# Fitting an antibody to the acidic face of an EfeO-type cupredoxin-like domain

The site on this EfeO-type cupredoxin-like domain-containing protein from Pseudomonadota posed a mixed chemical problem. Its strands and loops presented glutamates, which are costly to bury without polar partners, beside aromatic and aliphatic side chains that favor being covered. The binder was an antibody Fv.

Target sequence: MLMLFLIATDVVAQTPEFEIEIREHLFYPSELRIPAGQKIKLIIRNLDATPEEFESYELNREKVIVGNSQGIVFIGPLKAGEYPFFGEFNPKTAQGKVIVE

Starting Fv: VH: EVQLLESGGGLVQPGGSLRLSCAASGFTFSDYIMSWVRQAPGKGLEWVSSIGKDGSQTYYADSVKGRFTISRDNSKNTLYLQMNSLRAEDTAVYYCARGERGGGRPTAALDVWGQGTTVTVSS VL: QAVLTQPASLSASPGASASLTCTLRSGINVALYTIYWYQQKPGSPPQYLLRYTTEDYKQQGSGVPSRFSGSKDASANAGILLISGLQSEDEADYYCMIIHDGDYVFGGGTKLTVL

Co-folded model of the target and the binder:
Amino acid sequence: MLMLFLIATDVVAQTPEFEIEIREHLFYPSELRIPAGQKIKLIIRNLDATPEEFESYELNREKVIVGNSQGIVFIGPLKAGEYPFFGEFNPKTAQGKVIVE
Amino acid sequence: EVQLLESGGGLVQPGGSLRLSCAASGFTFSDYIMSWVRQAPGKGLEWVSSIGKDGSQTYYADSVKGRFTISRDNSKNTLYLQMNSLRAEDTAVYYCARGERGGGRPTAALDVWGQGTTVTVSS
Amino acid sequence: QAVLTQPASLSASPGASASLTCTLRSGINVALYTIYWYQQKPGSPPQYLLRYTTEDYKQQGSGVPSRFSGSKDASANAGILLISGLQSEDEADYYCMIIHDGDYVFGGGTKLTVL
């Protein structure tokens, strides 16, 4: 008689984390895909020596990211759609969007 | 010239409902993020809700989530606030405010405010 | 603890300067936020004065006199509204604001009296 033990572990959902880098006044990735309906932790790493302001009116968020450091921005839960963001200090180059699916 | 005019305030019992309107003129309404901010008698300013340019993104203060609904009709240049399950602590002057477009991009500055409409929640 | 703290009142003489502080809660660094300032006179709606992020990224509201200016005091973790050359019409309530975690957050306001 074979007895199979199934160990059920309760997985405590952690806030999904996504990273964006700032280099040479550009966001990488410039298009970030995230799931709808969840709170999301964005980790924004500024690899430039100069400060940048992550800004998005569609996300209702703005935060300065000091040069050679990182910042954390929480977003969502969001409906499916596209949510532009930009760098206020370098708006012609520092552009991107969050794509919520 | 640029104007925001709120209406729809009044006296209502606890648990009641009201719908506020904000008529916008003198600017291209659909280019601007809009907000509601309230002020209880003798108190400071409290943000209530904001809505994105096309109406698809909405944000609420925790104190009003689930009871208030912000919306807009860009064809009528009108912002709305549907207030349900009203409480005594919702008594305030309610202001409509426009988000500024600094340098062609919207900013969070609330650069134009209406005169406000008074909501009184009392038994 | 409140996100933004302002002193409830401040008095200053005509012609002097007033320095209004907006202190961010411990753990919220003023260097990371644009500070927005509003003036409200009795019986009137608020009016936008200015915003300040850095000396290179700041903006005066339309029609706001240059004697109103913004700055930050990093050691105090505070935004500062400076009003120089105080006039009697500057007597008003003053509010600071930031966007924090998706909320527009106002300070409690400072009543400025010009004596």

All structures and binding outcomes here were computed, not measured. Heavy- and light-chain residues carry the prefixes H: and L:, and unprefixed residues belong to the target. Numbering is sequential along each chain. Each variant was built on the baseline, the best design at that point.

## 1. H:Y59V

Scored against the starting baseline, H:Y59V was predicted to bind worse. This CDR-H2 tyrosine had hydrogen-bonded to the backbone of E58 and L59 and rested against L59 and N60. Valine lacks both the reach and the hydroxyl, a likely cause of the loss, although the variant could not be placed reliably.

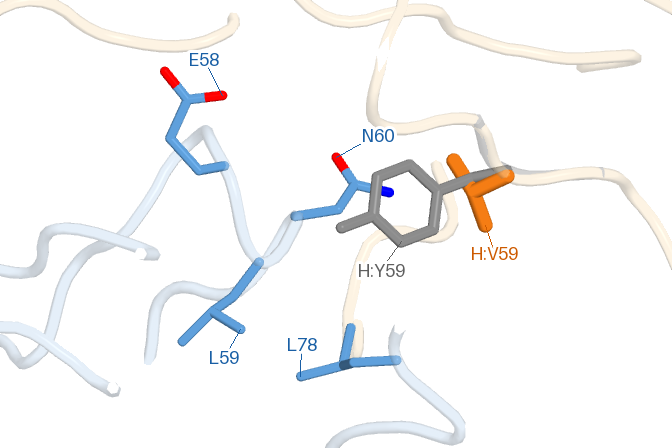
H:Y59V overlaid on the earlier pose, with the old side chain gray, the new one orange, and target E58, L59, N60 and L78 blue. These views use one predicted model apiece and draw its polar contacts as dashes; some don't hold up in repeat predictions, and the text doesn't count them.

## 2. H:Q57M + L:L32F

Benchmarked against the baseline, this pair ranked lower for predicted binding. H:Q57 had leaned on Y83, while L:L32 in CDR-L1 had covered K63 and V64 and shared a backbone hydrogen bond with V64. The variant's pose was uncertain, and neither substitution could be blamed alone.

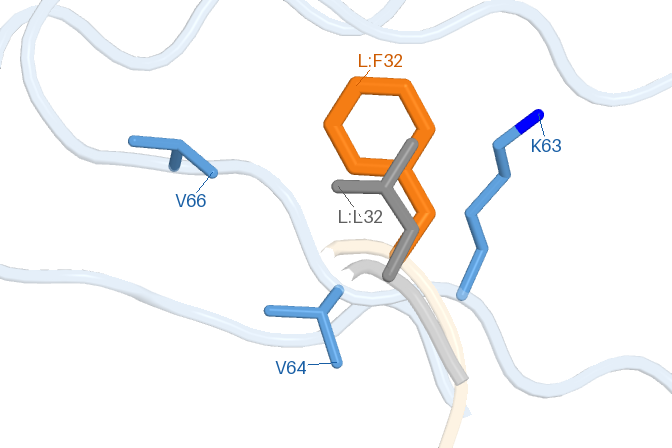
L:L32F with target K63, V64 and V66.

## 3. L:Y104R

By the prediction, L:Y104R probably bound more strongly, and it became the baseline. Both residues only grazed N60 from CDR-L3, and H:Y59 lost its bond to the L59 backbone, so the contacts did not explain the gain. Longer-range attraction between arginine and the acidic surface may have contributed.

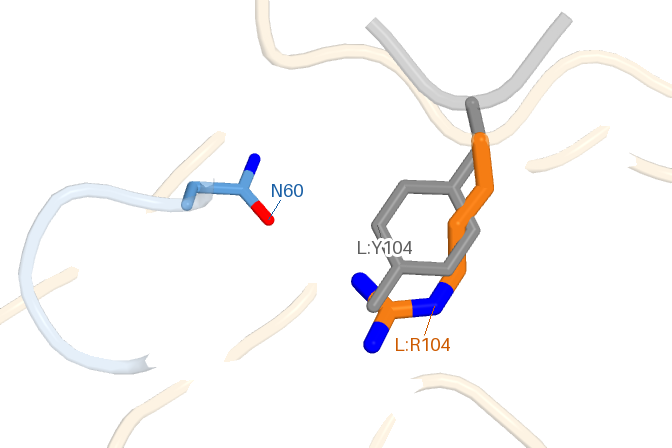
L:Y104R with target N60.

## 4. L:Y57D

When L:Y57D was compared with the baseline, its computed binding was judged far worse. The CDR-L2 tyrosine had lain against F89 and hydrogen-bonded to its backbone. No dependable pose emerged for aspartate, which plausibly suffered from losing the ring and bringing negative charge near E53 and E88.

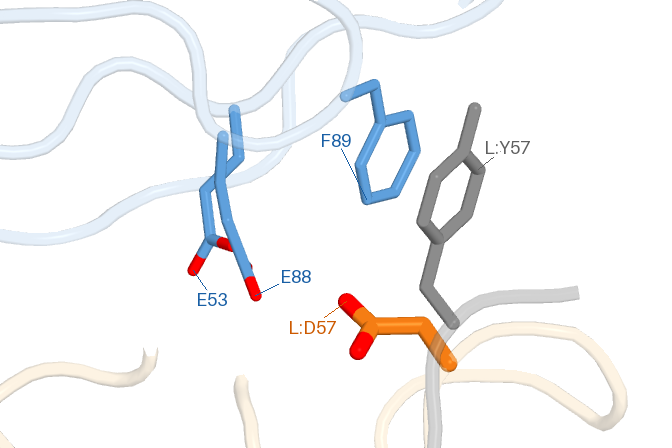
L:Y57D with target E53, E88 and F89.

## 5. H:S56R + H:Y59R

Against the baseline, this variant ranked far lower for predicted binding. H:S56 had made no persistent contact, whereas H:Y59 had engaged N60 and the E58 backbone. The new geometry was unresolved and the two effects inseparable, but added positive charge was apparently not sufficient on this acidic site.

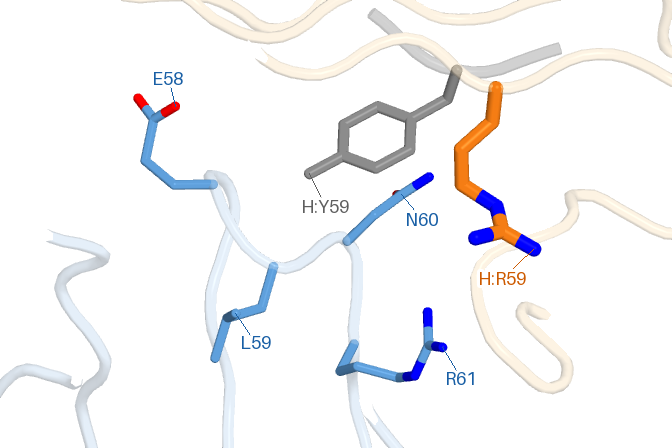
H:Y59R with target E58, L59, N60 and R61.

## 6. H:Q57G + L:Y33N

This variant was expected to bind less strongly than the baseline. H:Q57 had brushed E58, E82 and Y83, and glycine stayed marginally in touch with E58 and Y83. Both L:Y33 and its replacement skimmed V64. These faint contacts offered no clear explanation.

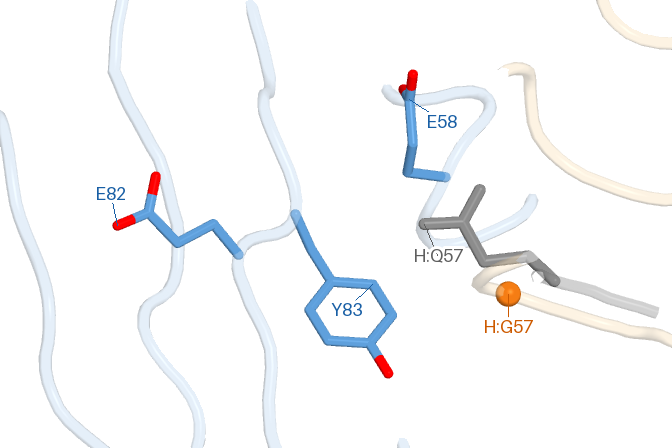
H:Q57G with target E58, E82 and Y83.

## 7. L:R51G

Scored against the baseline, L:R51G was judged far worse in modelled binding. This framework arginine had formed a salt bridge with E88, which glycine cannot make, and the variant had no trustworthy pose. The result suggested that a charge pair outside the CDRs helped anchor the Fv.

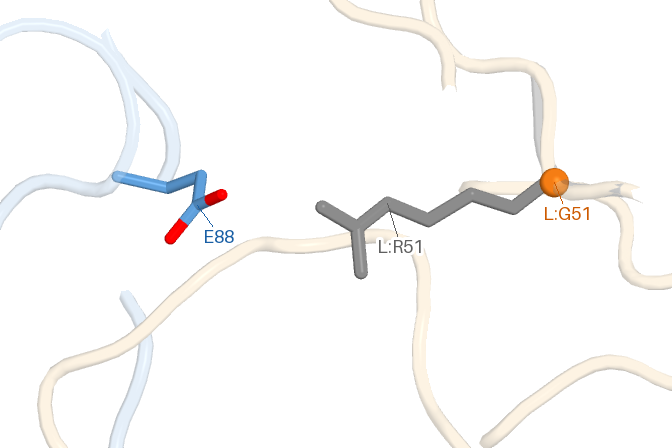
L:R51G overlaid on the earlier pose, with target E88.

## 8. L:R51Q + L:G102A

This pair ranked far below the baseline for predicted binding. Glutamine removed the charge that had paired with E88, and alanine added a methyl group where the L:G102 backbone had bonded to N60. The complex could not be modelled with confidence. Losing the salt bridge would fit variant 7, although alanine may also have contributed.

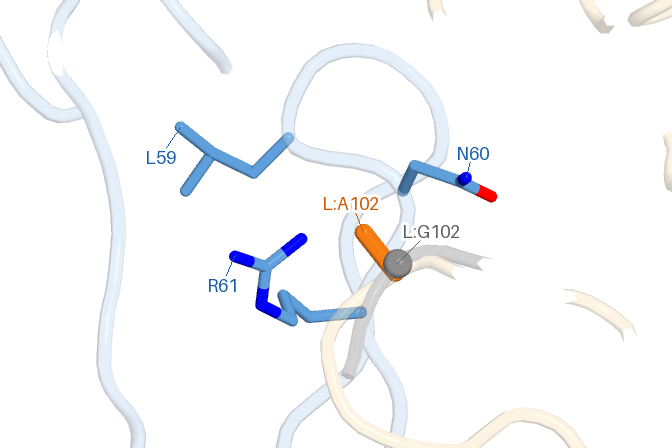
L:G102A with target L59, N60 and R61.

## 9. L:L32G

As modelled, L:L32G probably bound far more strongly, and it was carried forward. Glycine gave up leucine's packing against K63 and V64 but kept the backbone bond to V64. Elsewhere, the H:Q57 backbone gained a hydrogen bond to target Y57, H:Y59 gained one to that residue's backbone, and L:T53 reached V64, while H:R105 left P91.

Removing bulk may have let the Fv settle more favorably. That reading also fit variant 2, where the larger phenylalanine had been tried, though not alone.

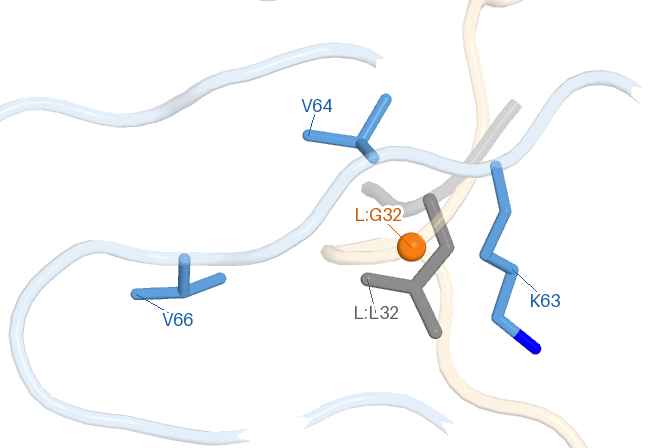
L:L32G with target K63, V64 and V66.

## 10. H:G102R

Compared with the new baseline, H:G102R was judged better in predicted binding and was retained. The CDR-H3 glycine had just reached E88, and arginine held no stable target contact, although H:R105 regained P91. Direct contacts left the gain unexplained; general electrostatic attraction or a less flexible loop were possible causes.

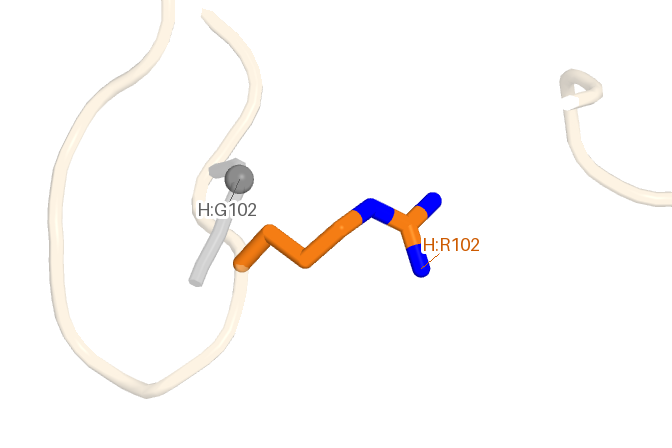
H:G102R, with no target residue close enough to draw.

## 11. H:A108S + L:I99H

Benchmarked against the baseline, this pair ranked higher for computed binding, and both substitutions were kept. In CDR-H3, alanine had scarcely met E55 and E62, whereas serine hydrogen-bonded to E62. In CDR-L3, isoleucine had contacted only E62, whereas histidine spanned N60, R61 and E62 and hydrogen-bonded to both the side chain and backbone of N60. L:Y33 also settled against K63.

Supplying partners to this polar patch likely helped, but neither substitution was tested alone.

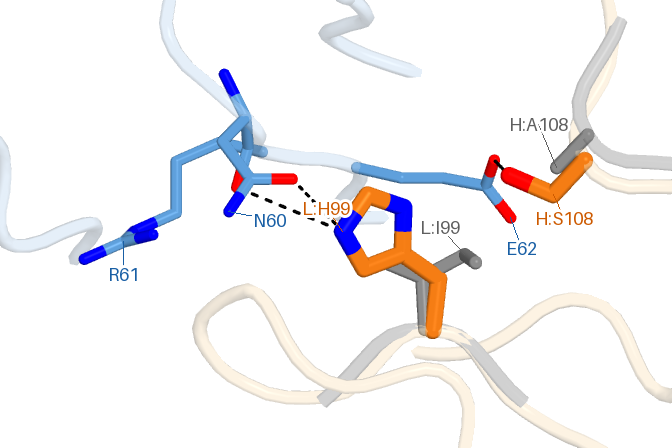
H:A108S + L:I99H with target N60, R61 and E62.

## 12. H:Q57L

H:Q57L was expected to bind about as strongly as the baseline and was not adopted. Leucine preserved the packing and hydrogen bond with target Y57 and added contact with E58. The bond came from the binder's backbone, which may explain why glutamine's amide was dispensable.

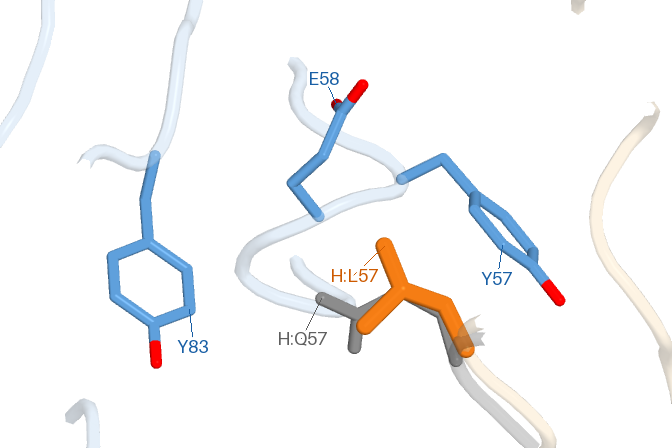
H:Q57L with target Y57, E58 and Y83.

## 13. H:Q57W + H:Y59H

Scored against the baseline, this pair was predicted to bind far worse. H:Y59 had bonded to the backbone of target Y57 and E58 and packed against Y57 and N60; histidine merely grazed N60. Tryptophan contacted N60 and bonded to the Y57 backbone, replacing glutamine's interactions. H:P106 gained packing on Y57, but the H:I51 and H:G52 backbones lost their bonds to it.

Disruption of the CDR-H2 network was the likely cause, though it could not be assigned to either substitution.

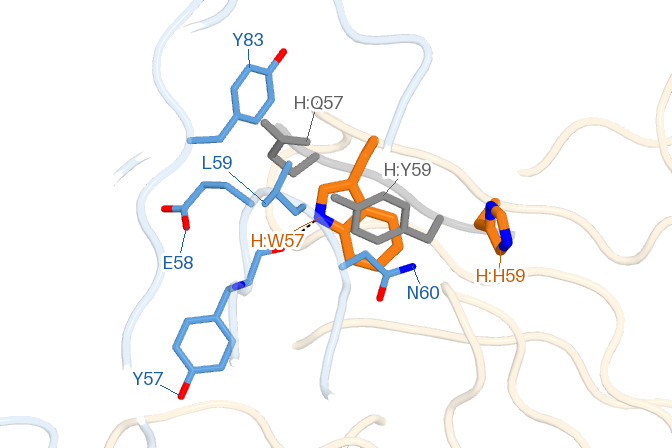
H:Q57W + H:Y59H with target Y57, E58, L59, N60 and Y83.

## 14. L:Y33H

L:Y33H ranked about level with the baseline for predicted binding, so tyrosine stayed. Packing against K63 gave way to a glancing contact with V64, and L:H99 lost its bond to the N60 side chain. Those interactions appeared to contribute little in this setting.

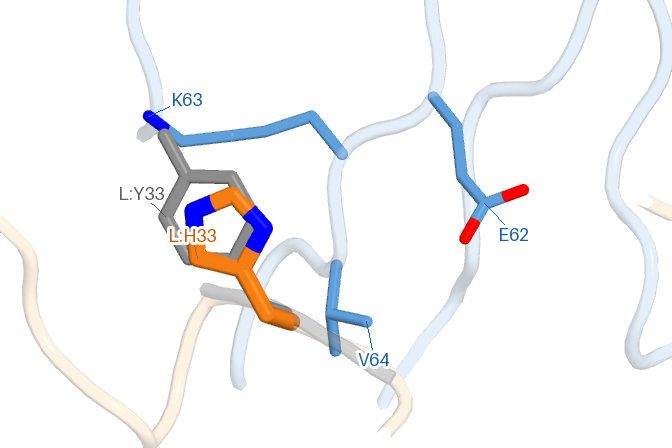
L:Y33H with target E62, K63 and V64.

## 15. L:Y57H

By the prediction, L:Y57H probably bound about as strongly, leaving the baseline unchanged. Tyrosine had rested on P51 and F89. Histidine met E88 and F89, and L:T54 gained contact with F89. Read alongside the aspartate variant, this suggested that a ring beside F89 mattered more than tyrosine itself.

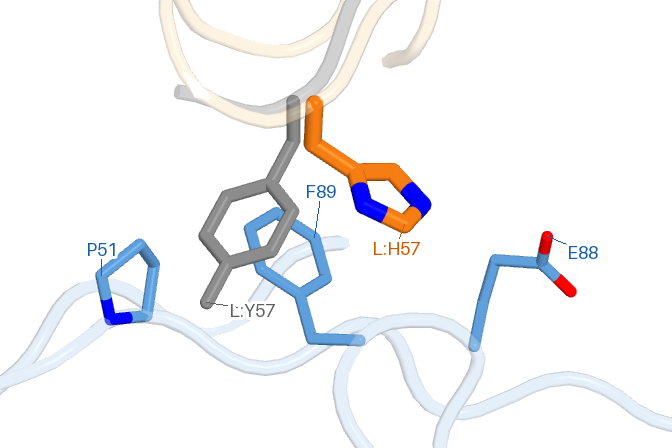
L:Y57H with target P51, E88 and F89.

## The resulting design and the target's preferences

The best design was variant 11, carrying H:G102R + H:A108S + L:L32G + L:I99H + L:Y104R. Its predicted binding was far better than that of the starting Fv, and its interface was modelled with confidence.

Final Fv: VH: EVQLLESGGGLVQPGGSLRLSCAASGFTFSDYIMSWVRQAPGKGLEWVSSIGKDGSQTYYADSVKGRFTISRDNSKNTLYLQMNSLRAEDTAVYYCARGERRGGRPTSALDVWGQGTTVTVSS VL: QAVLTQPASLSASPGASASLTCTLRSGINVAGYTIYWYQQKPGSPPQYLLRYTTEDYKQQGSGVPSRFSGSKDASANAGILLISGLQSEDEADYYCMIHHDGDRVFGGGTKLTVL

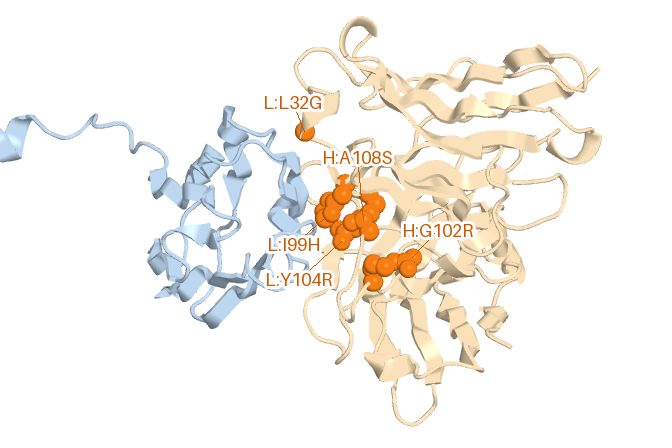
The final complex, with the target pale blue, the binder pale orange, and side chains that differ from the start as orange spheres.

The predictions favored keeping three apparent anchors: tyrosine at H:59 along the target's Y57–N60 stretch, arginine at L:51 opposite E88, and an aromatic ring at L:57 against F89. They preferred glycine at L:32, where the backbone alone engaged V64, and the polar pairing of H:S108 with L:H99 around N60 and E62. Arginine was favored at two lightly engaged positions, H:102 and L:104, the latter hydrogen-bonding to N60 in the final model. Leucine at H:57 and histidine at L:33 were tolerated.

The predictions argued against replacing H:Y59, removing the charge at L:51, putting an acid at L:57 or keeping bulk at L:32. Overall, they favored adding positive charge and hydrogen-bonding partners where the existing anchors could stay intact.